The target is an ASCH domain-containing protein from Actinomycetota, possibly a single domain of it.

Target sequence: MLFSASAWPGLADGSITVTFRTWAKPQAKVGGRYRVAGMLLEATDVRQVPAGSLTDDDAVAAGEANRAALLARLRHPRPDTAVWRVGLRYVGIDDRIERRAVDTLTDDDIAALRSRLERLDRGAGGPWTRTTLQLIEKYPGVVSTALARHTGQERPDFKINVRKLKEMGLTESLQVGYQLSPRGQALLRAIR

Starting minibinder sequence: MEKEFIKLLKKAKKSGSKKLKRLYRVAYVLYIEFKQDGILDEKQARKALRSYKRAFKRELKKQ

This is the structural model for those sequences.
């Protein structure tokens, strides 16, 4: 579910509580959760309404200035055209990103993360995950070309591999290079 | 711009406001994802950062 960048603060602070769409079939369901610009949003209501029933209050709740602006965004539907009304609630930070900040790991968490690292190593035909984490720990903020050279990987391949660790919540991207997340530091301490 | 944004984030974090903490967390994530991973195009990211800065300032005045 796509949103304009100007709508993102309103979704985060709760001032936007609805969106209107001209879908042929519903692309959201009640209780469904959607990742938007680092946020996790929940659809609280999904129903069709006539375009002619939309009000200025609906427009403001959708992050538009007024009814006319909302209808223009919908490409001026006829009044009897059915549009999808999706109620929205901010749930939190995207769970992939939130995991990076959690540095308390249970034994079950460690076992699950270790198993995922082992699968990544097997898929690549050899161990790389711990050495990459240790490299990033030792050289935080070092440019990816230098890190890739240290490992003997092409830069694009190295970046893909670090992104896999980032998806596990173990690394963070910096302006230049990488660092271990709090979660990654805790894991590396546990398995070293 | 980066320094000004970081300064506003620190101020929002200190406020204790639930709404400001949400705005801070989301904006910080966006800043990192834009700078490192290229998830957003530059035009969208600049527009979003301006919008978040405005939202921060508005909420801080209410405190």
């Amino acid at each position: 579910m796509l949103f304009s960048a100007s709508a993102w603060p309103g979704l985060a602070d709760g001032s936007i509580t609805v969106t209107f769409r001209t879908w042929a079939k519903p692309q959201a369901k009640v209780g469904g959760r959607y990742r938007v610009a680092g946020m996790l949003l929940e659809a609280t209501d999904v129903r069709q309404v006539p375009a002619g029933s939309l009000t200025d209050d609906d427009a403001v709740a959708a992050g538009e200035a007024n009814r006319a602006a909302l209808l223009a965004r919908l490409r001026h539907p006829r009044p009897d055209t059915a549009v999808w009304r999706v109620g929205l609630r901010y749930v939190g930070i995207d769970d992939r990103i939130e995991r990076r900040a959690v540095d308390t790991l249970t034994d079950d968490d460690i076992a699950a993360l270790r198993s995922r690292l082992e699968r990544l190593d097997r898929g690549a035909g050899g161990p790389w995950t711990r050495t990459t984490l240790q490299l990033i720990e030792k050289y935080p903020g070092v440019v990816s070309t230098a890190l890739a050279r240290h490992t003997g990987q092409e830069r694009p391949d190295f970046k893909i591999n670090v992104r896999k660790l980032k998806e596990m919540g173990l690394t963070e991207s910096l302006q230049v290079g990488y660092q271990l997340s709090p979660r990654g530091q805790a894991l590396l301490r546990a398995i070293r | 711009m980066e320094k000004e944004f970081i300064k506003l984030l620190k101020k929002a974090k200190k406020s204790g406001s639930k709404k400001l903490k949400r705005l801070y967390r989301v904006a910080y994530v966006l800043y990192i994802e834009f700078k490192q991973d290229g998830i957003l195009d530059e035009k969208q990211a600049r527009k979003a950062l301006r919008s978040y800065k405005r939202a921060f300032k508005r909420e801080l005045k209410k405190q």

All structures and binding outcomes here are computed predictions, and none has been measured.

The first variant makes three replacements in the binder: Glu2Gln in a loop, Gln36Glu in helix 2 and Ala55Tyr in helix 3. The starting design, our first template, has no reliable placement on the target, so the old residues have no assignable partners. Predicted status of the trio: affinity diminished versus the template. The variant finds no dependable placement either, leaving no contacts to explain the decline.

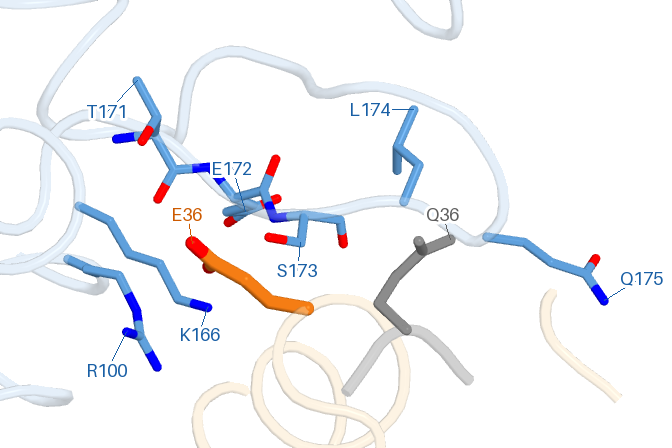
Gln36Glu near target Arg100, Lys166 and Ser173, with the old side chain gray, the new one orange and the target's residues blue. Here and below, any dashes link polar atoms that lie close in one sampled model; a bond that most other predictions lack is treated as absent in the text.

The next variant combines Tyr28Arg in helix 2 with Ala48Gly and Ser51Ala in helix 3, again at positions without known partners. Against the template, it wins on predicted affinity by a wide margin. The binder now has a defined pose: Ala51 rests on target Pro9, Gly48 grazes target Ala5 and Trp8, and Arg28 makes no lasting contact. Losing a methyl at 48 and a hydroxyl at 51 may let helix 3 approach this nonpolar patch, though no single replacement can be credited. This variant becomes the template.

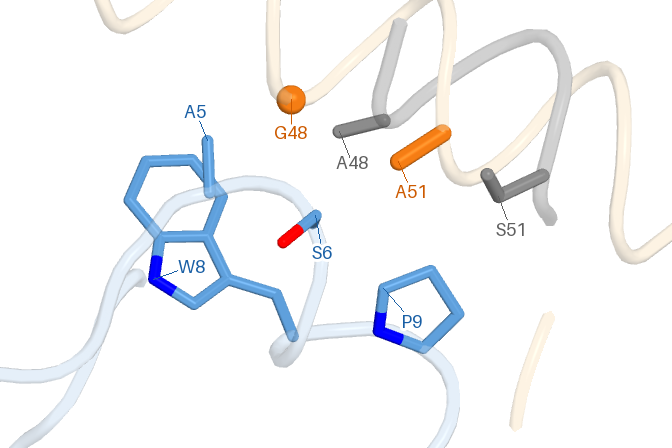
Ser51Ala and Ala48Gly beside target Ala5, Ser6, Trp8 and Pro9.

Val29Phe and Glu33Asn both alter helix 2. Val29 lies against target Ile93 and Ile97, while Glu33 forms salt bridges with target Arg100 and Lys166. What the pair produces in the model is weaker binding. The binder shifts, and Phe29 keeps both isoleucines while reaching target Gly38, Glu98 and Ala101. Neutral Asn33 only brushes target Ile97 and Ala101. The wider packing plausibly fails to repay the lost charge pairing, although the bulky ring could itself be a burden.

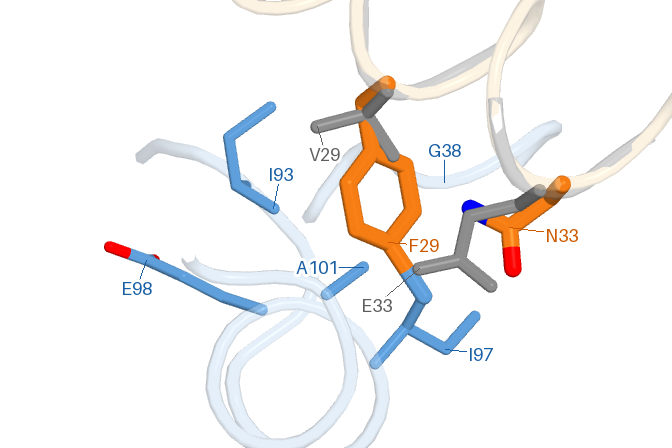
Val29Phe and Glu33Asn with target Gly38, Ile93, Ile97, Glu98 and Ala101.

In helix 3, Leu49Met is paired with Tyr52Phe. Leu49 has no regular target partner, whereas Tyr52 lies on target Trp8 and Pro9 and hydrogen-bonds to the Trp8 backbone. Predicted status of the pair: affinity improved over the template. In an adjusted pose, Phe52 gives up the hydrogen bond but adds target Ala12 to its packing, while Met49 stays clear of the target. The ring may settle more comfortably without its hydroxyl, or methionine may help indirectly. Both replacements enter the template.

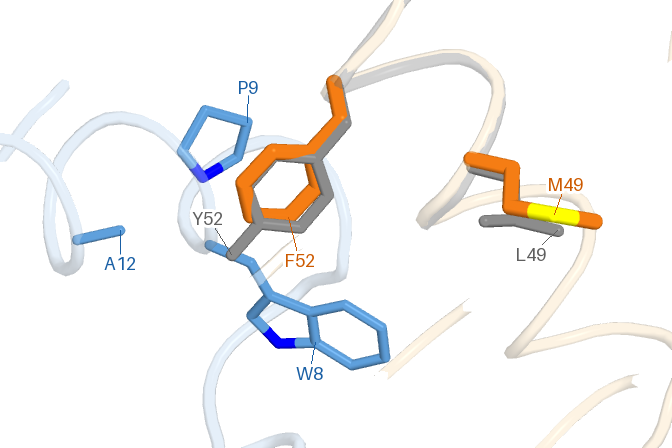
Tyr52Phe and Leu49Met, shown with target Trp8, Pro9 and Ala12.

Val26Phe enlarges a helix 2 residue that sits among target Ala12, Met39, Tyr90 and Ile93. Against the template, the Val26Phe variant loses heavily on predicted affinity. The model can no longer place the binder with confidence. Valine probably fills this hydrophobic hollow already, and a phenyl ring would force the surfaces apart.

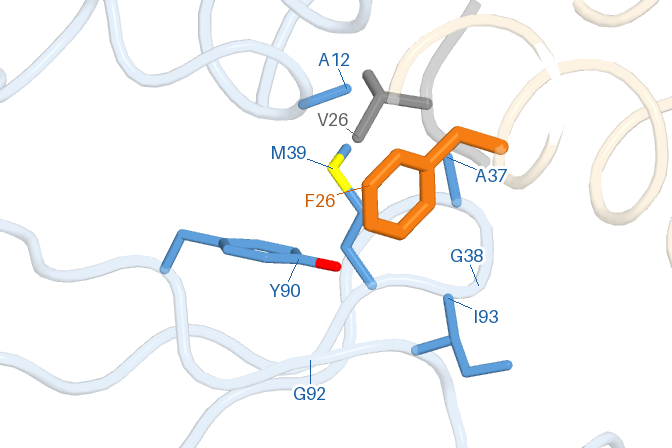
Val26Phe among target Ala12, Met39, Tyr90 and Ile93.

Arg22Ala and Arg28Tyr in helix 2 come with Ala55Gly in helix 3. Arg22 hydrogen-bonds to the backbone of target Ala12 and lies against Ala12, Asp13 and Tyr90. Arg28 skims target Ala101, and Ala55 rests on target Pro9. What these replacements produce is much weaker predicted binding. The pose moves, with Ala22 touching only Asp13, Tyr28 grazing target Leu174 and Gly55 losing Pro9. Shortening residues 22 and 55 strips away a hydrogen bond and packing, which likely contributes.

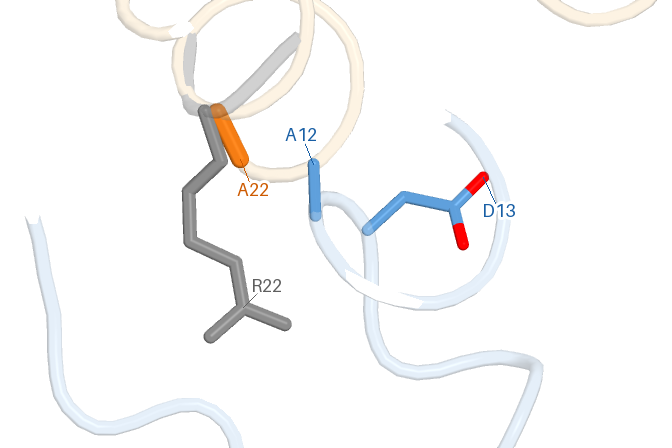
Arg22Ala beside target Ala12 and Asp13.

Arg22His changes the same arginine, with its hold on target Ala12, Asp13 and Tyr90, and Arg58Glu reverses a helix 3 charge that has no stable target contact. Computed status of the pair: affinity sharply diminished versus the template. His22 keeps the Ala12 hydrogen bond and adds one to Tyr90, but leaves Asp13; Glu58 remains unengaged. As the binder shifts, it gains salt bridges from Lys19 to target Asp13 and Glu33 to target Lys166, yet loses packing at its own Val26, Ile39 and Phe52. The new polar contacts may be poor compensation, but they leave the size of the drop unexplained.

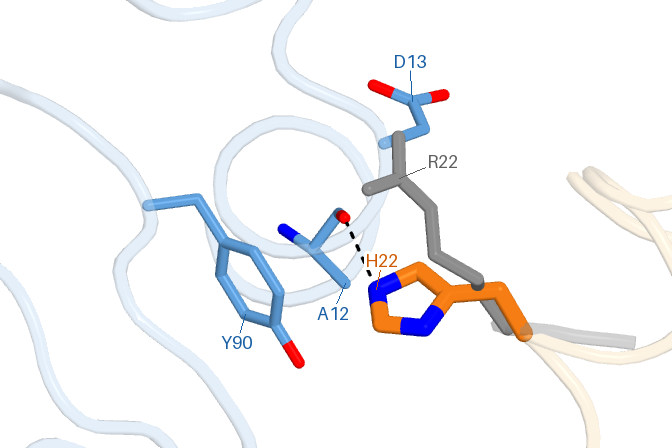
Arg22His with target Ala12, Asp13 and Tyr90.

Another variant carries Lys19Gln in helix 2, Leu40Arg in the following loop and Phe52Asn in helix 3. Lys19 leans on target Asp13, Leu40 on target Trp8, and Phe52 on target Trp8, Pro9 and Ala12. Against the template, this variant is predicted to lose badly on affinity. No trustworthy pose remains. Exchanging two hydrophobic neighbors of Trp8 for a charge and a small amide is a plausible cause, though the three effects cannot be separated.

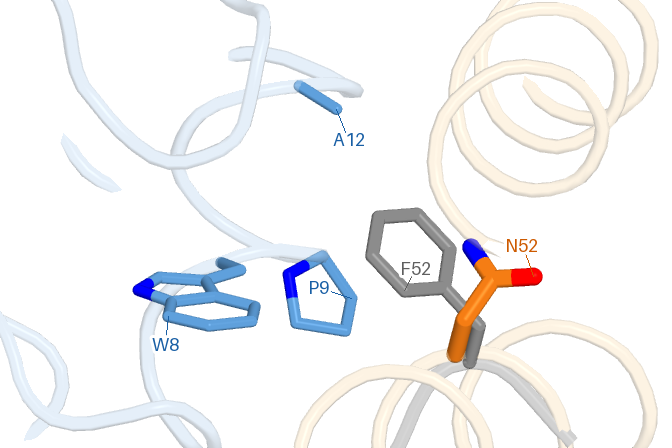
Phe52Asn near target Trp8, Pro9 and Ala12.

Arg22His returns, now with Phe52Val. The old arginine and phenylalanine both touch target Ala12, the former also meeting Asp13 and Tyr90 and the latter Trp8 and Pro9. What this combination produces is far weaker modelled binding. The binder's placement becomes uncertain. Since the earlier His22 variant still docks, suspicion falls partly on valine, which is short, branched and less favorable in a helix.

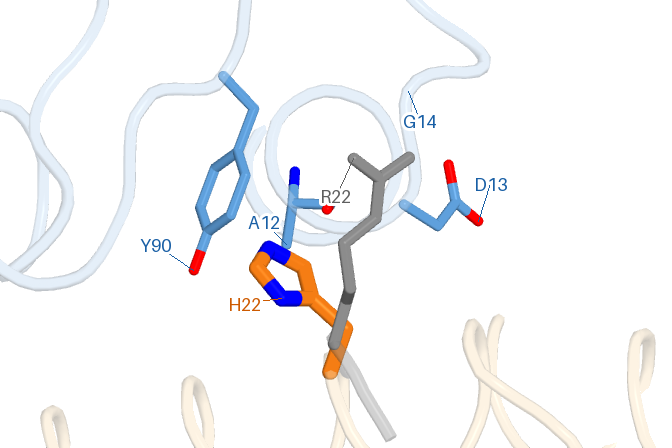
Arg22His near target Ala12, Asp13, Gly14 and Tyr90.

Gln36Tyr replaces a helix 2 residue that hydrogen-bonds to target Thr104, and Ala51Val enlarges the helix 3 alanine on target Pro9. Predicted status of the pair: affinity greatly diminished versus the template. Tyr36 trades the hydrogen bond for contact with target Pro182, and Val51 touches target Ala5 as well as Pro9. Meanwhile binder Ile39 leaves target Ile97, and Phe52 leaves target Ala12. The lost bond may matter, and valine may prop helix 3 away from its seat.

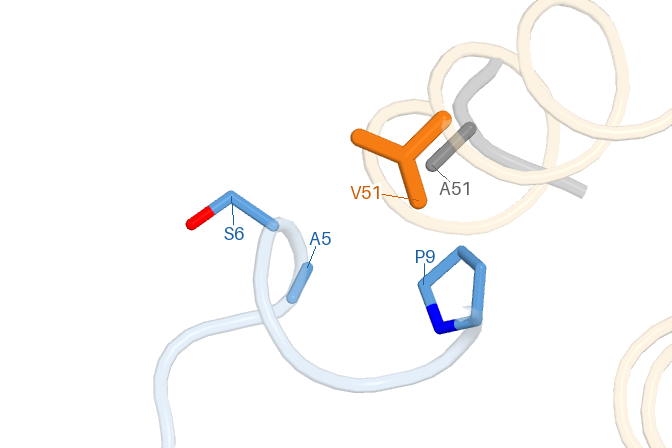
Ala51Val against target Ala5, Ser6 and Pro9.

Leu30Gly removes a helix 2 side chain that lies against target Trp8. Against the template, the Leu30Gly variant loses on computed affinity. Gly30 makes only glancing contact with target Ala37. The binder repositions, bringing Ala51 onto target Ser6 but drawing Ile39 off target Ile97 and Phe52 off target Ala12. Leucine's cover of the tryptophan appears useful, and glycine may also loosen the helix.

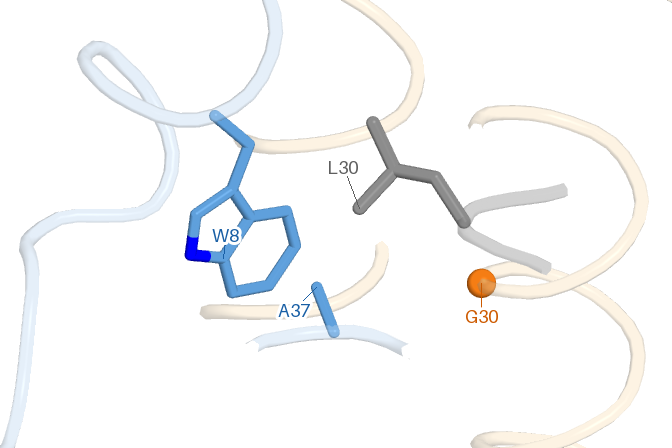
Leu30Gly with target Trp8 and Ala37.

Lys19Arg and Val29Ala alter the helix 2 residues that meet target Asp13 and target Ile93 and Ile97, respectively. What they produce, according to the model, is weaker binding. Arg19 gains a salt bridge and a backbone hydrogen bond with Asp13, but Ala29 scarcely reaches Ile97. Binder Glu33 also loses its bridge to target Arg100, and Ile39 its contact with Ile97. Thinner packing around the isoleucines seems to outweigh the added polar bonds.

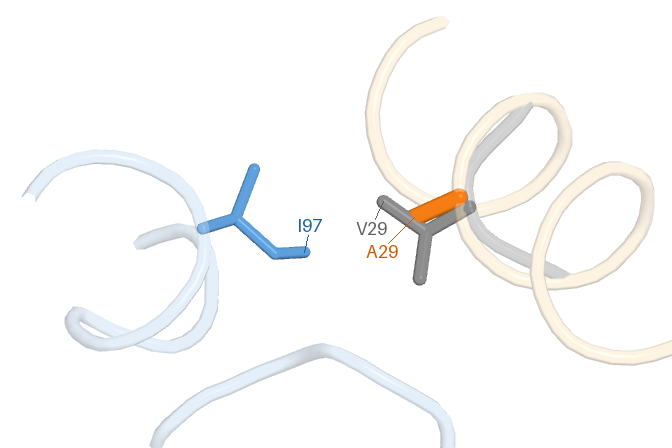
Val29Ala beside target Ile97.

Arg25Met and Ile32Ala change two lightly engaged helix 2 residues: Arg25 brushes target Tyr90 and Ile93, and Ile32 brushes target Ala101. Expected status of the pair: affinity diminished versus the template. Met25 just reaches Ile93, and Ala32 has no lasting partner. Such small contact changes do not clearly explain the result.

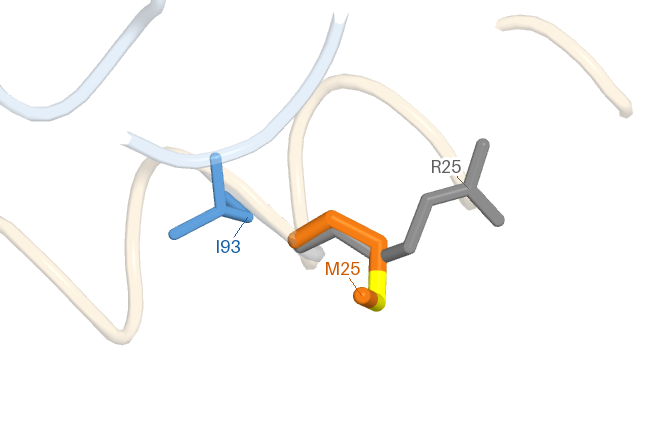
Arg25Met beside target Ile93.

Arg25Gln in helix 2 accompanies Lys47Leu and Ala51Leu in helix 3. Arg25 lightly touches target Tyr90 and Ile93, Lys47 skims target Ala5, and Ala51 sits on target Pro9. Against the template, the variant falls far behind on predicted affinity. Gln25 settles against Ile93 and both leucines against Ala5, but Leu51 exchanges Pro9 for target Ser6, and binder Ile39 loses target Ile97. As with valine, extra bulk at 51 may spoil a close fit, though its companions could share responsibility.

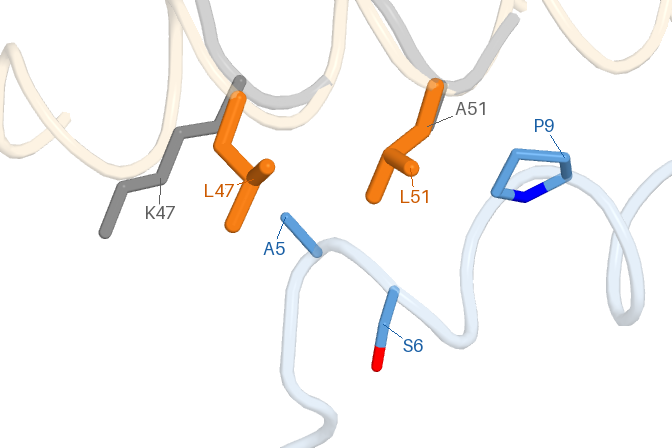
Ala51Leu and Lys47Leu with target Ala5, Ser6 and Pro9.

Gly48Leu adds a side chain where helix 3 passes just by target Ala5 and Trp8. What Gly48Leu produces is much weaker predicted binding. The complex no longer has a well-defined arrangement. Glycine's value here is probably the room it leaves, so even a hydrophobic side chain beside a hydrophobic patch can get in the way.

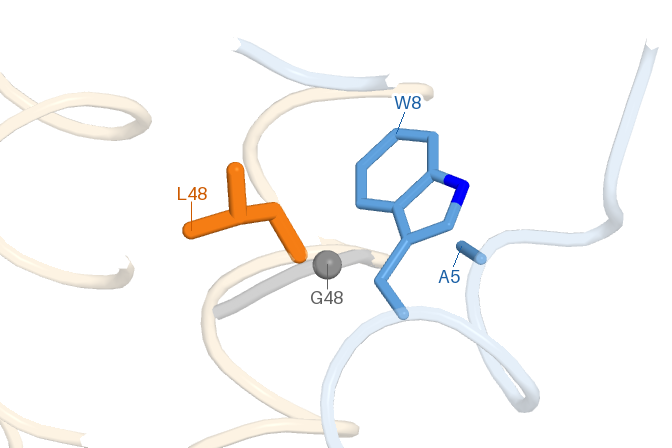
Gly48Leu near target Ala5 and Trp8.

Glu33Pro is tried together with Ala51Val. Glu33, in helix 2, forms a salt bridge with target Arg100, and Ala51 contacts target Pro9. Modelled status of the pair: affinity diminished versus the template. Pro33 has no consistent partner, Val51 again touches target Ala5 and Pro9, and the shifted pose separates binder Leu30 from target Trp8. Proline removes the charge and may distort the helix. The decline is milder than with Gln36Tyr and Ala51Val, suggesting that valine alone does not account for that larger loss.

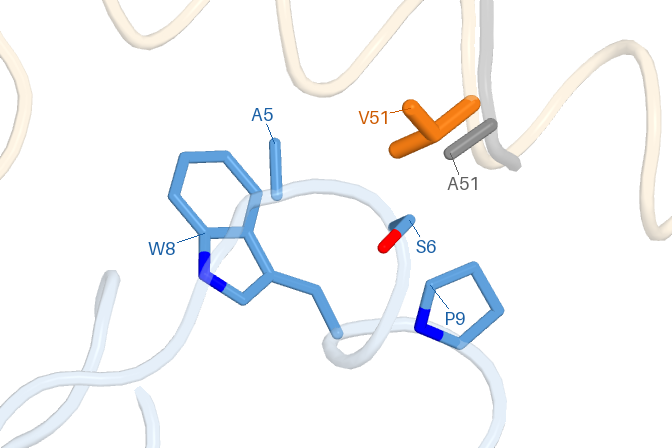
Ala51Val with target Ala5, Ser6, Trp8 and Pro9.

Phe52His changes the helix 3 ring that covers target Trp8, Pro9 and Ala12. Against the template, the Phe52His variant wins on predicted affinity. His52 itself touches only Pro9, but the binder resettles so that Leu30 meets target Ala37, Ile32 meets target Leu174 and Glu33 lies against target Lys166. Binder Lys19 leaves target Asp13, and Ile39 leaves target Ile97, so that last contact is evidently dispensable. A smaller flat ring may preserve the Pro9 contact while letting helix 2 seat better. His52 joins the template.

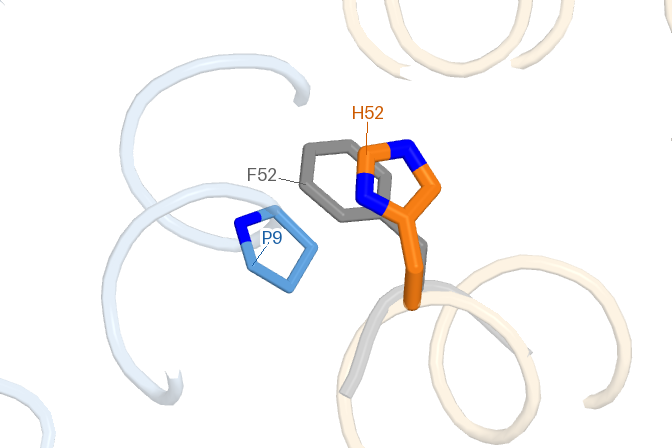
Phe52His beside target Pro9.

Arg22Val, Arg25Val and Ala55Val introduce valines into helices 2 and 3. In the current template, Arg22 hydrogen-bonds to the backbone of target Ala12 and Asp13 and lies against Asp13 and Tyr90. Arg25 rests on target Ile93, and Ala55 on target Pro9. What the three produce is far weaker computed binding. No credible pose survives. Valine cannot supply arginine's reach or side-chain hydrogen bonds, and these branched residues may also destabilize the helices.

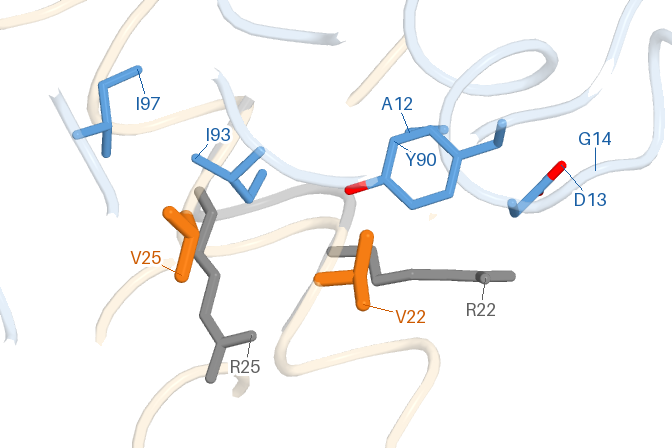
Arg22Val and Arg25Val near target Ala12, Asp13, Tyr90 and Ile93.

The best design overall is the template carrying Tyr28Arg, Ala48Gly, Leu49Met, Ser51Ala and Tyr52His, the last reached by way of phenylalanine. It has a confidently modelled interface and far better predicted affinity than the start.

Final sequence: MEKEFIKLLKKAKKSGSKKLKRLYRVARVLYIEFKQDGILDEKQARKGMRAHKRAFKRELKKQ

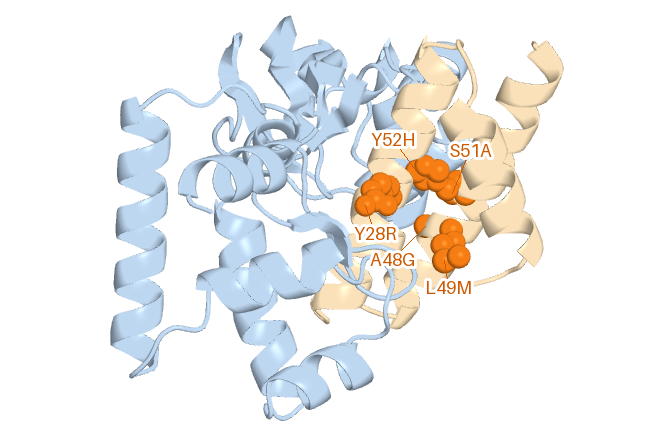
The whole final complex, with the target pale blue, the binder pale orange and the side chains that differ from the start as orange spheres.

For this target, the predictions favor a binder whose helix 3 lies close against target Ala5, Ser6, Trp8 and Pro9. That means glycine at binder position 48, alanine at 51 and 55, and a flat ring at 52, where histidine outperforms phenylalanine. On helix 2 they favor moderately sized hydrophobic residues: Val26 among target Ala12, Met39 and Tyr90, Val29 on target Ile93 and Ile97, and Leu30 on target Trp8, which the binder's loop residue Leu40 also covers.

Around this core, the favored design has long or polar side chains matched to their partners. Binder Arg22 bonds to the backbone of target Ala12 and Asp13, Glu33 pairs with target Arg100 and Lys166, and Asp37 also pairs with Lys166. Binder Arg28, Ile32 and Gln36 engage the target around Ser173.

The clearest things to avoid, each tested alone, are bulk at 26 or 48 and removal of the side chain at 30. Combined replacements also argue, less directly, against enlarging residue 51, shortening residue 22 or taking the charge from residue 33. Extra contacts at a replaced residue count for little in these predictions unless the rest of the binder stays well seated.